Side-chain replacements in an antibody Fv designed against toxin HicA

Target, toxin HicA: MKAAALLVRIRTKRQNVRFSDFVALIQALGFARDRQRGSHVAYHHACGAVLNIQNAGGEAKPYQIIQLLHVVDACGLKLK

Starting Fv (chains numbered sequentially, with heavy and light residues marked H: and L: and target residues unmarked): VH: EVQLVQSGAEVKKPGESLRISCKGSGYSSTFYIITWVRQMPGKGLEWMGRILMGISKTNYSPSFQGHVTISADKSISTAYLQWSSLKASDTAMYYCARLEFPKHEIEIYWGQGTLVTVSS VL: DIQMTQSPSSLSASVGDRVTITCRASQSVEYRLNWYQQKPGKAPKLLIYAYDILQSGVPSRFSGSGSGTDFTLTISSLQPEDFATYYCQQYKYGSSSTFGQGTKVEIK

This is the structural model for those sequences.
């Protein structure tokens, strides 16, 4: 799923989001990967936000989607 | 452990200015949201506005826009709620709440509240 | 601006009762709804976010349900510590938000 379509979709659907699509979306929003620590991978953004995300059964968790949307709206993030 | 400590109770007269504070401790993050919530005596919760501490970006409820100012000093992990001219209707409990970014789950931490009494 | 209306404004119940509180939004908020508990003299506590996701450490007797404009908080078997006031909240992520007026749950 293209990042733009997913960004719209997650505002109405918090479940059934493929982890690979979620990672592609946050990278398209300007997050960069840090080193992995255990089952979680940290991604950071120039606005100062950090997302700790976990691949759990090939899907993103609902709380990770909600955290992303808070950052998107708070920082005014746009797709690049 | 994140802890929010609010400034002490205030007794003021209409027309006076006031600034109350919400200081975080036990965590050194520079990126988080502080929200201010009003609760008038015997009434419900009212969302007043918020500030993104990292860049000091604010948003206000239309009901409070122009009446209050939300600001921050990130060097001391402190957010402020300020009135230039208090009204008797500003008598209320004021809470700050902190939304952390990111955690392994959604976490909201609350201050203990600041009681503001405005009376003639 | 989105108005949030709770029903009932108060209720009396006994320990062990099933309690249901409703929250209606004036327009769709999709899944963007939280439930809070507030005891006298205390700050609110988050119970449920995204209308049906239970916060860590909240007892499983609490549950949320709903769709778009109509949401329900259910306590399956009321406990002594559950006597409090409950609030729903809609949120537009980094922008404005609205609370419902609250529902007070009292001992019968």
């Amino acid at each position: 799923m293209k990042a733009a379509a997913l960004l719209v979709r997650i505002r109405t659907k918090r479940q059934n989001v493929r982890f690979s699509d979620f990672v592609a979306l946050i990278q398209a929003l300007g997050f960069a990967r840090d080193r992995q620590r255990g089952s979680h991978v940290a991604y950071h953004h120039a606005c100062g936000a950090v997302l700790n995300i976990q691949n759990a059964g090939g899907e993103a968790k609902p709380y990770q989607i909600i955290q992303l949307l808070h950052v998107v709206d708070a920082c005014g993030l746009k797709l690049k | 452990e994140v802890q929010l400590v609010q400034s002490g109770a205030e007794v003021k007269k209409p027309g006076e200015s006031l600034r109350i504070s919400c200081k975080g401790s036990g965590y050194s993050s520079t990126f988080y949201i502080i929200t201010w919530v009003r609760q008038m005596p015997g009434k419900g919760l009212e969302w007043m506005g918020r500030i993104l501490m990292g860049i000091s970006k604010t948003n206000y409820s239309p009901s409070f826009q122009g009446h209050v100012t939300i600001s921050a000093d990130k060097s001391i992990s402190t957010a402020y709620l300020q009135w230039s001219s208090l009204k008797a209707s500003d008598t209320a409990m004021y809470y700050c709440a902190r939304l952390e970014f990111p955690k392994h789950e959604i976490e909201i931490y609350w201050g203990q509240g600041t009681l503001v009494t405005v009376s003639s | 601006d989105i108005q949030m209306t709770q029903s009932p404004s108060s209720l009396s119940a006994s320990v062990g009762d099933r309690v249901t509180i409703t929250c209606r939004a004036s327009q769709s908020v999709e899944y963007r709804l939280n439930w809070y508990q507030q005891k006298p003299g205390k700050a609110p506590k988050l119970l449920i976010y995204a209308y049906d996701i239970l916060q860590s450490g909240v007892p499983s007797r609490f549950s949320g349900s709903g769709s778009g404009t109509d949401f329900t908080l259910t306590i399956s078997s009321l406990q002594p510590e559950d006597f409090a006031t409950y609030y729903c909240q809609q949120y537009k992520y980094g922008s404005s938000s609205t609370f419902g007026q609250g529902t007070k749950v009292e001992i019968k």

The structures and all effects on binding described here were computational predictions, and none was measured.

The first variant, with asparagine in place of L:Tyr31, had weaker predicted binding than the starting design, which remained the template. The tyrosine had hydrogen-bonded to the backbone of target Ile10 and lain along Arg11, Thr12, Lys13 and Arg14. The variant could not be placed reliably, so its contacts were unknown, but a short amide would probably cover less of the target than an aromatic ring.

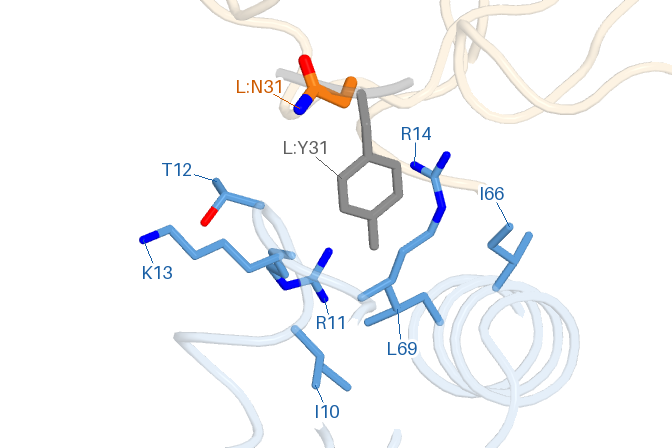
Asparagine (orange) in place of L:Tyr31 (gray), with target residues in blue, including Ile10 through Arg14. Each close-up shows one of several predicted models, with close polar atoms joined by dashes; the description keeps to bonds found in a majority of the models.

Lysine in place of L:Asp52 was predicted to diminish binding greatly and was not kept. The aspartate had formed a salt bridge with target Arg14. No dependable binding geometry emerged for the lysine, but the likely cause of the loss was the charge reversal, which would set two positive groups side by side.

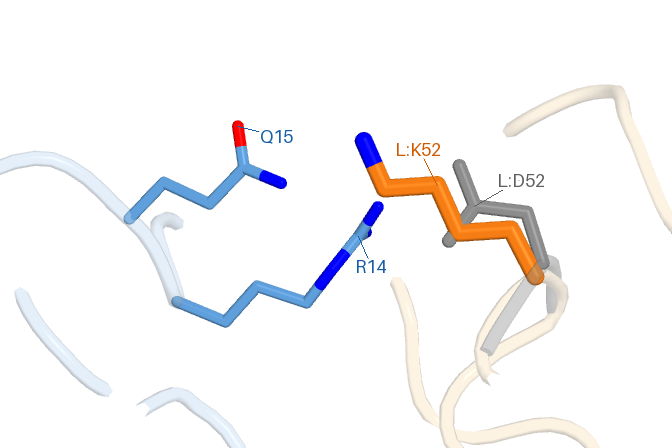
Lysine in place of L:Asp52, overlaid on the template's pose, with target Arg14 and Gln15.

Lysine in place of H:His104, together with serine in place of L:Tyr93, left predicted binding about the same. The histidine had hydrogen-bonded to target His40, whereas the lysine rested against Tyr63. The tyrosine had covered target Ile66, Leu69, His70 and Asp73, while the small serine only grazed Asp73. Elsewhere, H:Arg50 gained a hydrogen bond to the backbone of Ala74, and the backbone of H:Glu105 lost its bond to Gln67. Gains and losses may have cancelled, and the template was retained.

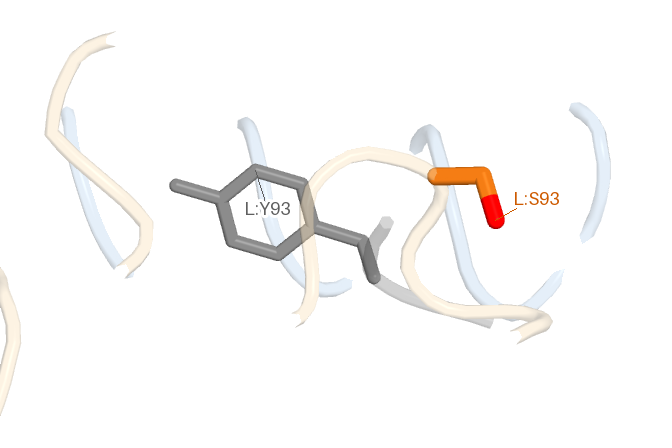
Serine in place of L:Tyr93, with the template overlaid on the variant's pose and no target residue near enough to draw.

Predicted binding was weaker with methionine in place of H:Phe31 and threonine in place of L:Ile53, and the pair was dropped. The phenylalanine had sat against target Gly48, Ala49, Val71 and Cys75, of which methionine reached only Ala49 and Val71. The isoleucine had merely brushed Arg14 and Pro62, and threonine was similarly marginal at Arg14. Poorer coverage of the nonpolar patch was a plausible cause, although the effects of the two replacements could not be separated.

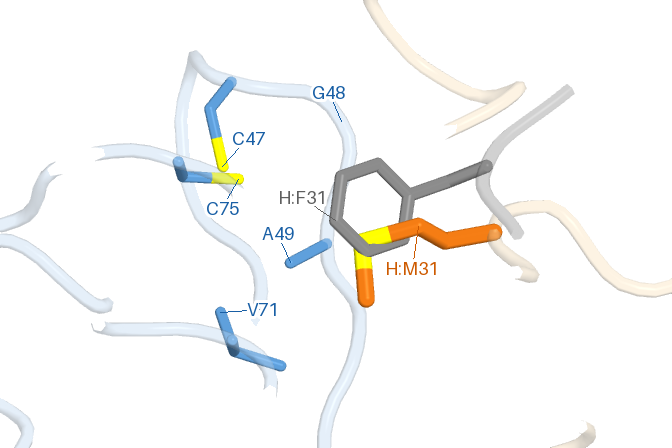
Methionine in place of H:Phe31, with target Cys47, Gly48, Ala49, Val71 and Cys75.

Combining phenylalanine in place of L:Tyr93 with glutamate in place of L:Gly94 was expected neither to help nor to hurt. Unlike the tyrosine, which had lain along the target helix from Ile66 to Asp73, the phenylalanine made no consistent contact. The glutamate pressed against Asp73, which glycine had only skimmed, and L:Ile53 gained contact with Arg14. The result suggested that the contacts of L:Tyr93 were dispensable or readily compensated. Neither replacement was carried forward.

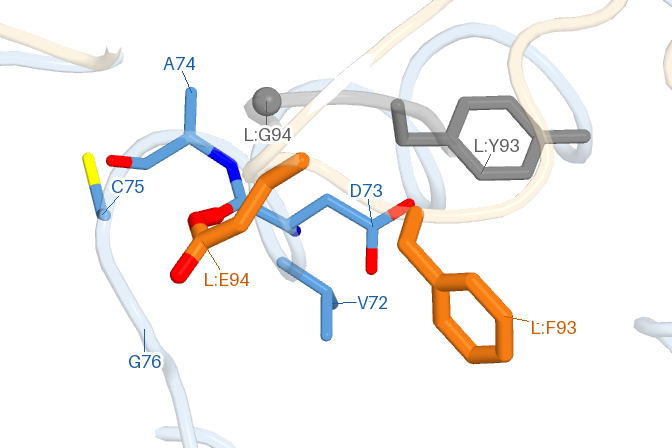
Phenylalanine in place of L:Tyr93 and glutamate in place of L:Gly94 near target Val72 through Gly76, with the template overlaid on the variant's pose.

Leucine in place of H:Phe101 made little difference to predicted binding and was not adopted. The ring, in the third heavy-chain loop, had contacted target His70 and Val71, while the leucine met Gln67 instead. Some light-chain contacts also lapsed, including that of L:Tyr91 with His70. The contacts did not explain why these losses cost so little.

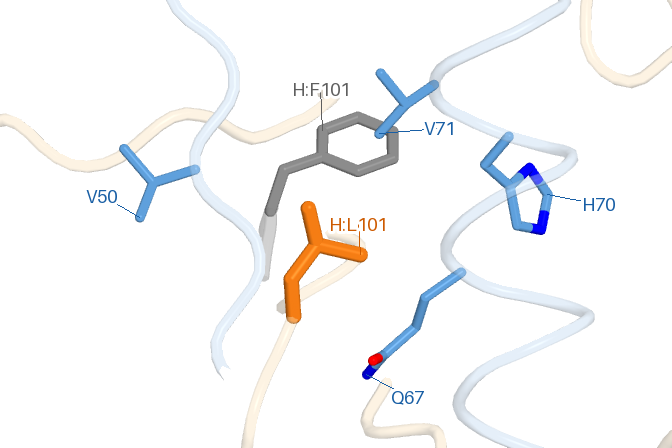
Leucine in place of H:Phe101, with target Val50, Gln67, His70 and Val71.

A variant with alanine in place of H:Pro102 and tyrosine in place of L:Lys92 had stronger predicted binding and became the template. The proline had scarcely reached target Gln67, whereas the alanine backbone hydrogen-bonded to it. Removing proline frees a backbone amide and relaxes the loop, either of which might have allowed this bond. The tyrosine settled against Asp73, which the lysine had only brushed. In addition, H:His104 gained a hydrogen bond to Tyr63, while H:Arg50, H:Leu52 and H:Leu99 lost contacts with the target helix. Neither replacement could be credited alone.

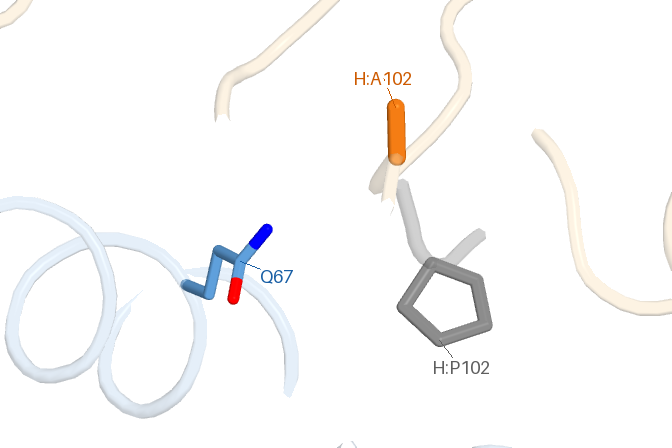
Alanine in place of H:Pro102 beside target Gln67, with the preceding template overlaid on the variant's pose.

On this template, glutamate in place of H:Phe31 was expected to hurt binding, and it was discarded. The ring had covered target Cys47, Gly48, Ala49 and Cys75, but glutamate touched only Gly48. This largely nonpolar patch offered no positive partner for a carboxylate and presumably could not repay the cost of removing it from water.

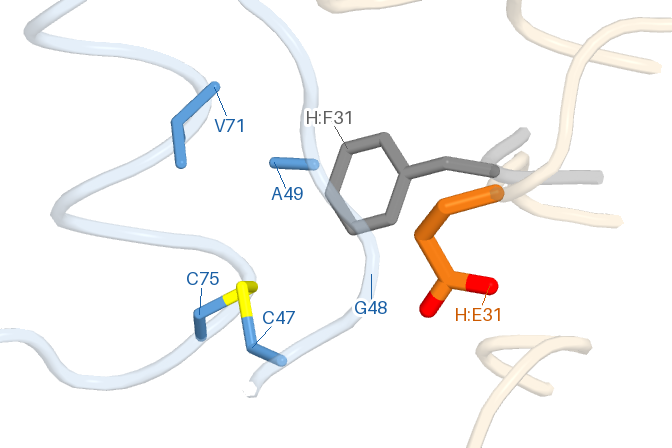
Glutamate in place of H:Phe31, with target Cys47 through Ala49, Val71 and Cys75.

Lysine in place of H:His104, now tried alone, was predicted to boost binding and was carried forward. The histidine had both contacted and hydrogen-bonded to target Tyr63. Lysine kept the contact without the bond, and L:Tyr93 gained contact with Asp73. A flexible side chain may have let the interface settle more favorably, though the contacts gave no clear explanation. The earlier neutral result had involved a different template and serine at L:93, either of which could have masked a benefit.

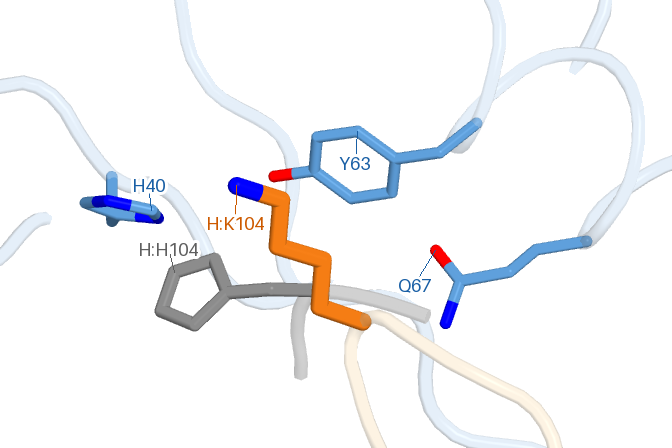
Lysine in place of H:His104, with target His40, Tyr63 and Gln67.

With phenylalanine in place of L:Arg32, predicted binding was weaker, so the arginine stayed. It had formed a salt bridge with target Asp73 while lying close to the like charge of Arg11. Phenylalanine removed that repulsion and leaned on Arg11 and Leu69, but gave up the salt bridge. Other contacts shifted too, with H:Lys104 moving from Tyr63 to His40. The pairing with Asp73 appeared to be worth more than the new packing and the relief of repulsion together.

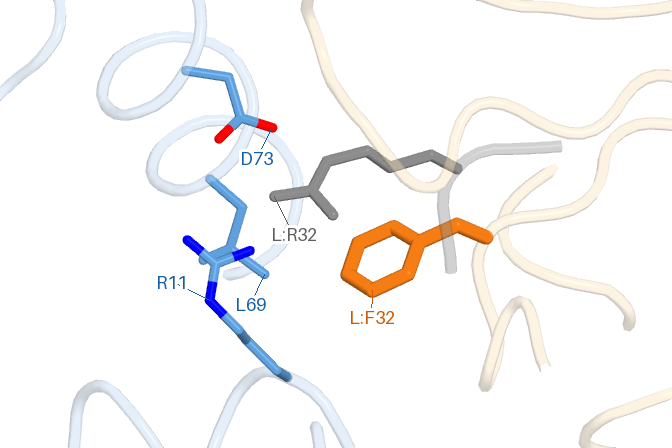
Phenylalanine in place of L:Arg32, with target Arg11, Leu69 and Asp73.

Leucine in place of H:Phe101, retested on the current template, again left predicted binding essentially unchanged. Here the ring had rested on target His70 and Ala74, and leucine made only glancing contact with these and Gln67. The phenylalanine was retained, although both results implied that its ring contributed little beyond what a smaller hydrophobic side chain could supply.

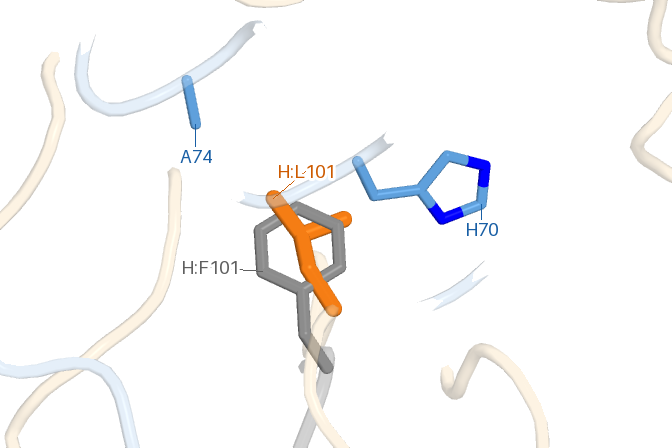
Leucine in place of H:Phe101, with target His70 and Ala74.

Tyrosine in place of L:Arg32 gave far weaker predicted binding and was rejected. The modelled arrangement was too uncertain for new contacts to be assigned. Like phenylalanine, tyrosine could not reproduce the salt bridge to target Asp73, which supported a need for positive charge here. Why it fared worse than phenylalanine remained unclear.

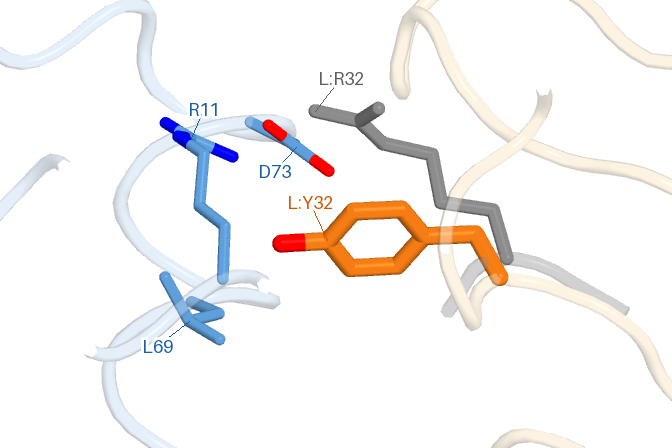
Tyrosine in place of L:Arg32, overlaid on the template's pose, with target Arg11, Leu69 and Asp73.

Introducing tyrosine in place of H:Phe31 was predicted to diminish binding, and the template stood. The new ring kept the contacts with target Cys47 and Gly48 but lost those with Ala49 and Cys75. The added hydroxyl may have prevented it from seating fully on the nonpolar patch. As with methionine and glutamate, the decline coincided with loss of the Cys75 contact.

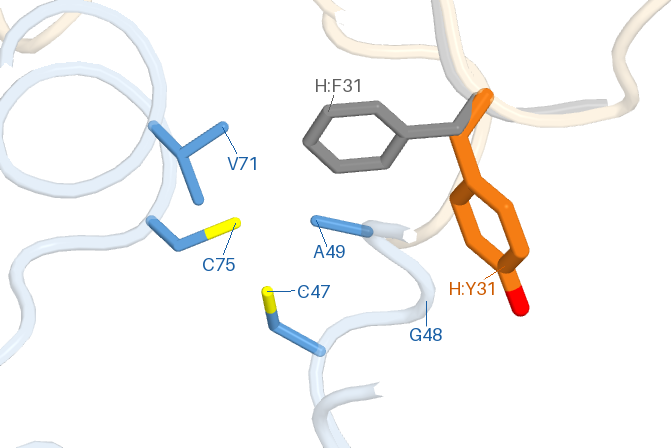
Tyrosine in place of H:Phe31, with target Cys47, Gly48, Ala49, Val71 and Cys75.

Isoleucine in place of L:Tyr31 was expected to hurt binding severely and was not kept. In this template the tyrosine lay against target Ile66 and Leu69 and hydrogen-bonded to Asp73. Isoleucine contacted only Thr12, and new contacts from H:Ile106 to Ile66 and Gln67 did not compensate. Hydrophobicity alone seemed insufficient, since the shorter, branched side chain had neither the reach of the ring nor its hydroxyl.

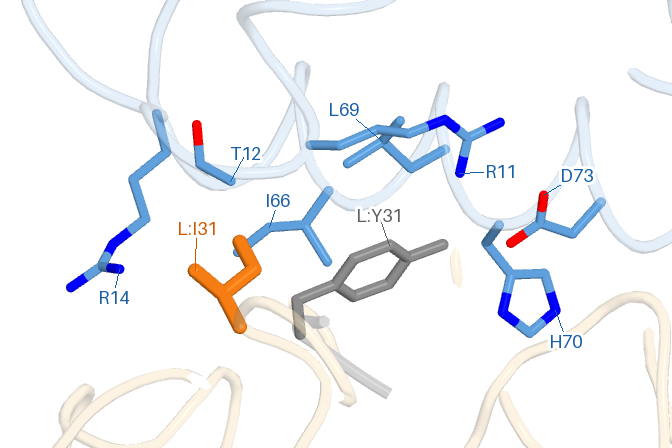
Isoleucine in place of L:Tyr31, with target residues including Thr12, Ile66, Leu69 and Asp73.

Histidine in place of L:Ser96 gave stronger predicted binding, and this variant became the template. Neither residue made a persistent contact with the target, so the contacts did not account for the gain. An indirect effect on the shape of the third light-chain loop was possible but was not demonstrated.

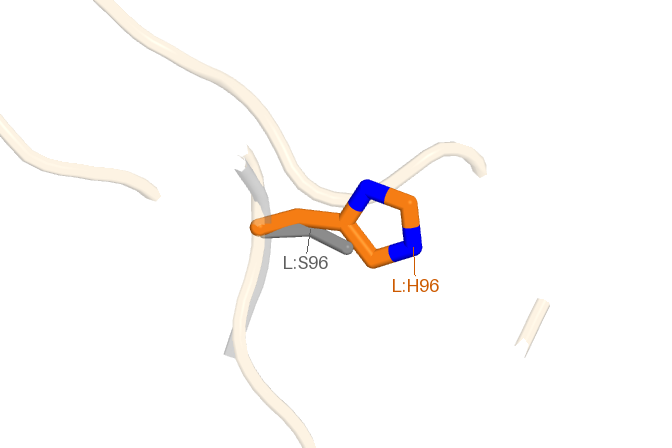
Histidine in place of L:Ser96, with no target residue near enough to draw.

Phenylalanine in place of L:Tyr31 was predicted to diminish binding and was set aside. The tyrosine had contacted target Arg11, Leu69 and His70 and hydrogen-bonded to Asp73. Phenylalanine stayed on Leu69 and His70 and exchanged Arg11 for Ile66, but could not form the hydrogen bond. Contacts of L:Tyr49 with His70 and of L:Ile53 with Arg14 also disappeared. Because the two side chains differ only by a hydroxyl, that group probably helped to anchor the light chain.

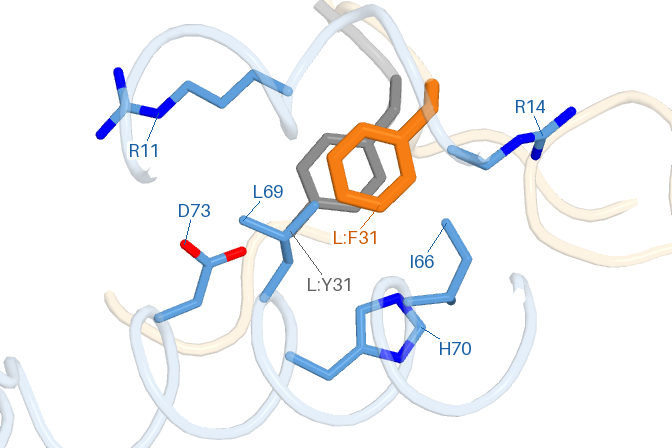
Phenylalanine in place of L:Tyr31, with target Arg11, Arg14, Ile66, Leu69, His70 and Asp73.

The best design overall had the sequence: VH: EVQLVQSGAEVKKPGESLRISCKGSGYSSTFYIITWVRQMPGKGLEWMGRILMGISKTNYSPSFQGHVTISADKSISTAYLQWSSLKASDTAMYYCARLEFAKKEIEIYWGQGTLVTVSS VL: DIQMTQSPSSLSASVGDRVTITCRASQSVEYRLNWYQQKPGKAPKLLIYAYDILQSGVPSRFSGSGSGTDFTLTISSLQPEDFATYYCQQYYYGSHSTFGQGTKVEIK

It carried alanine in place of H:Pro102, lysine in place of H:His104, tyrosine in place of L:Lys92 and histidine in place of L:Ser96. Its predicted binding was far stronger than that of the starting design, and its interface was modelled with confidence.

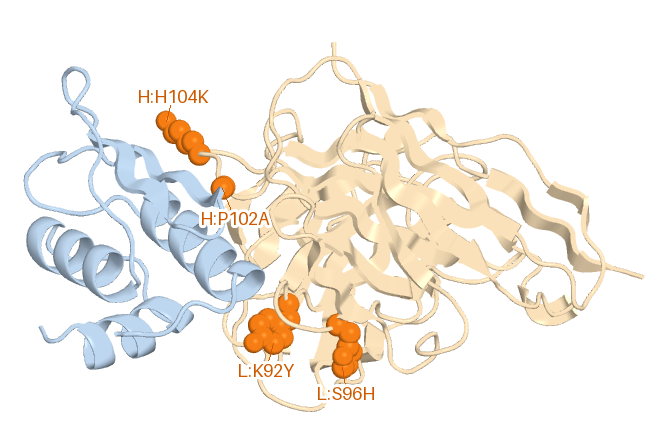
The whole final complex, with HicA in pale blue, the Fv in pale orange and the side chains that differ from the start as orange spheres.

Overall, the predictions favored a binder that covered the HicA helix from Tyr63 to Cys75 and paired with the charges of Asp73 and Arg14. Target Asp73 was best served by a salt bridge from L:Arg32 and a hydrogen bond from L:Tyr31, whose ring also lay on Leu69 and His70. Target Arg14 called for an acidic partner, supplied by L:Asp52, and the patch formed by Cys47, Gly48, Ala49 and Cys75 suited the unsubstituted ring of H:Phe31. The predictions also favored H:Ala102, with its backbone bond to Gln67, in combination with L:Tyr92, as well as H:Lys104 beside Tyr63 and, for reasons unknown, L:His96. Position H:101 tolerated leucine, and L:93 tolerated change within paired replacements. The changes to avoid, according to the predictions, were a positive charge facing Arg14, an uncharged aromatic residue at L:32, loss of the ring or its hydroxyl at L:31, and a charged or more polar side chain at H:31.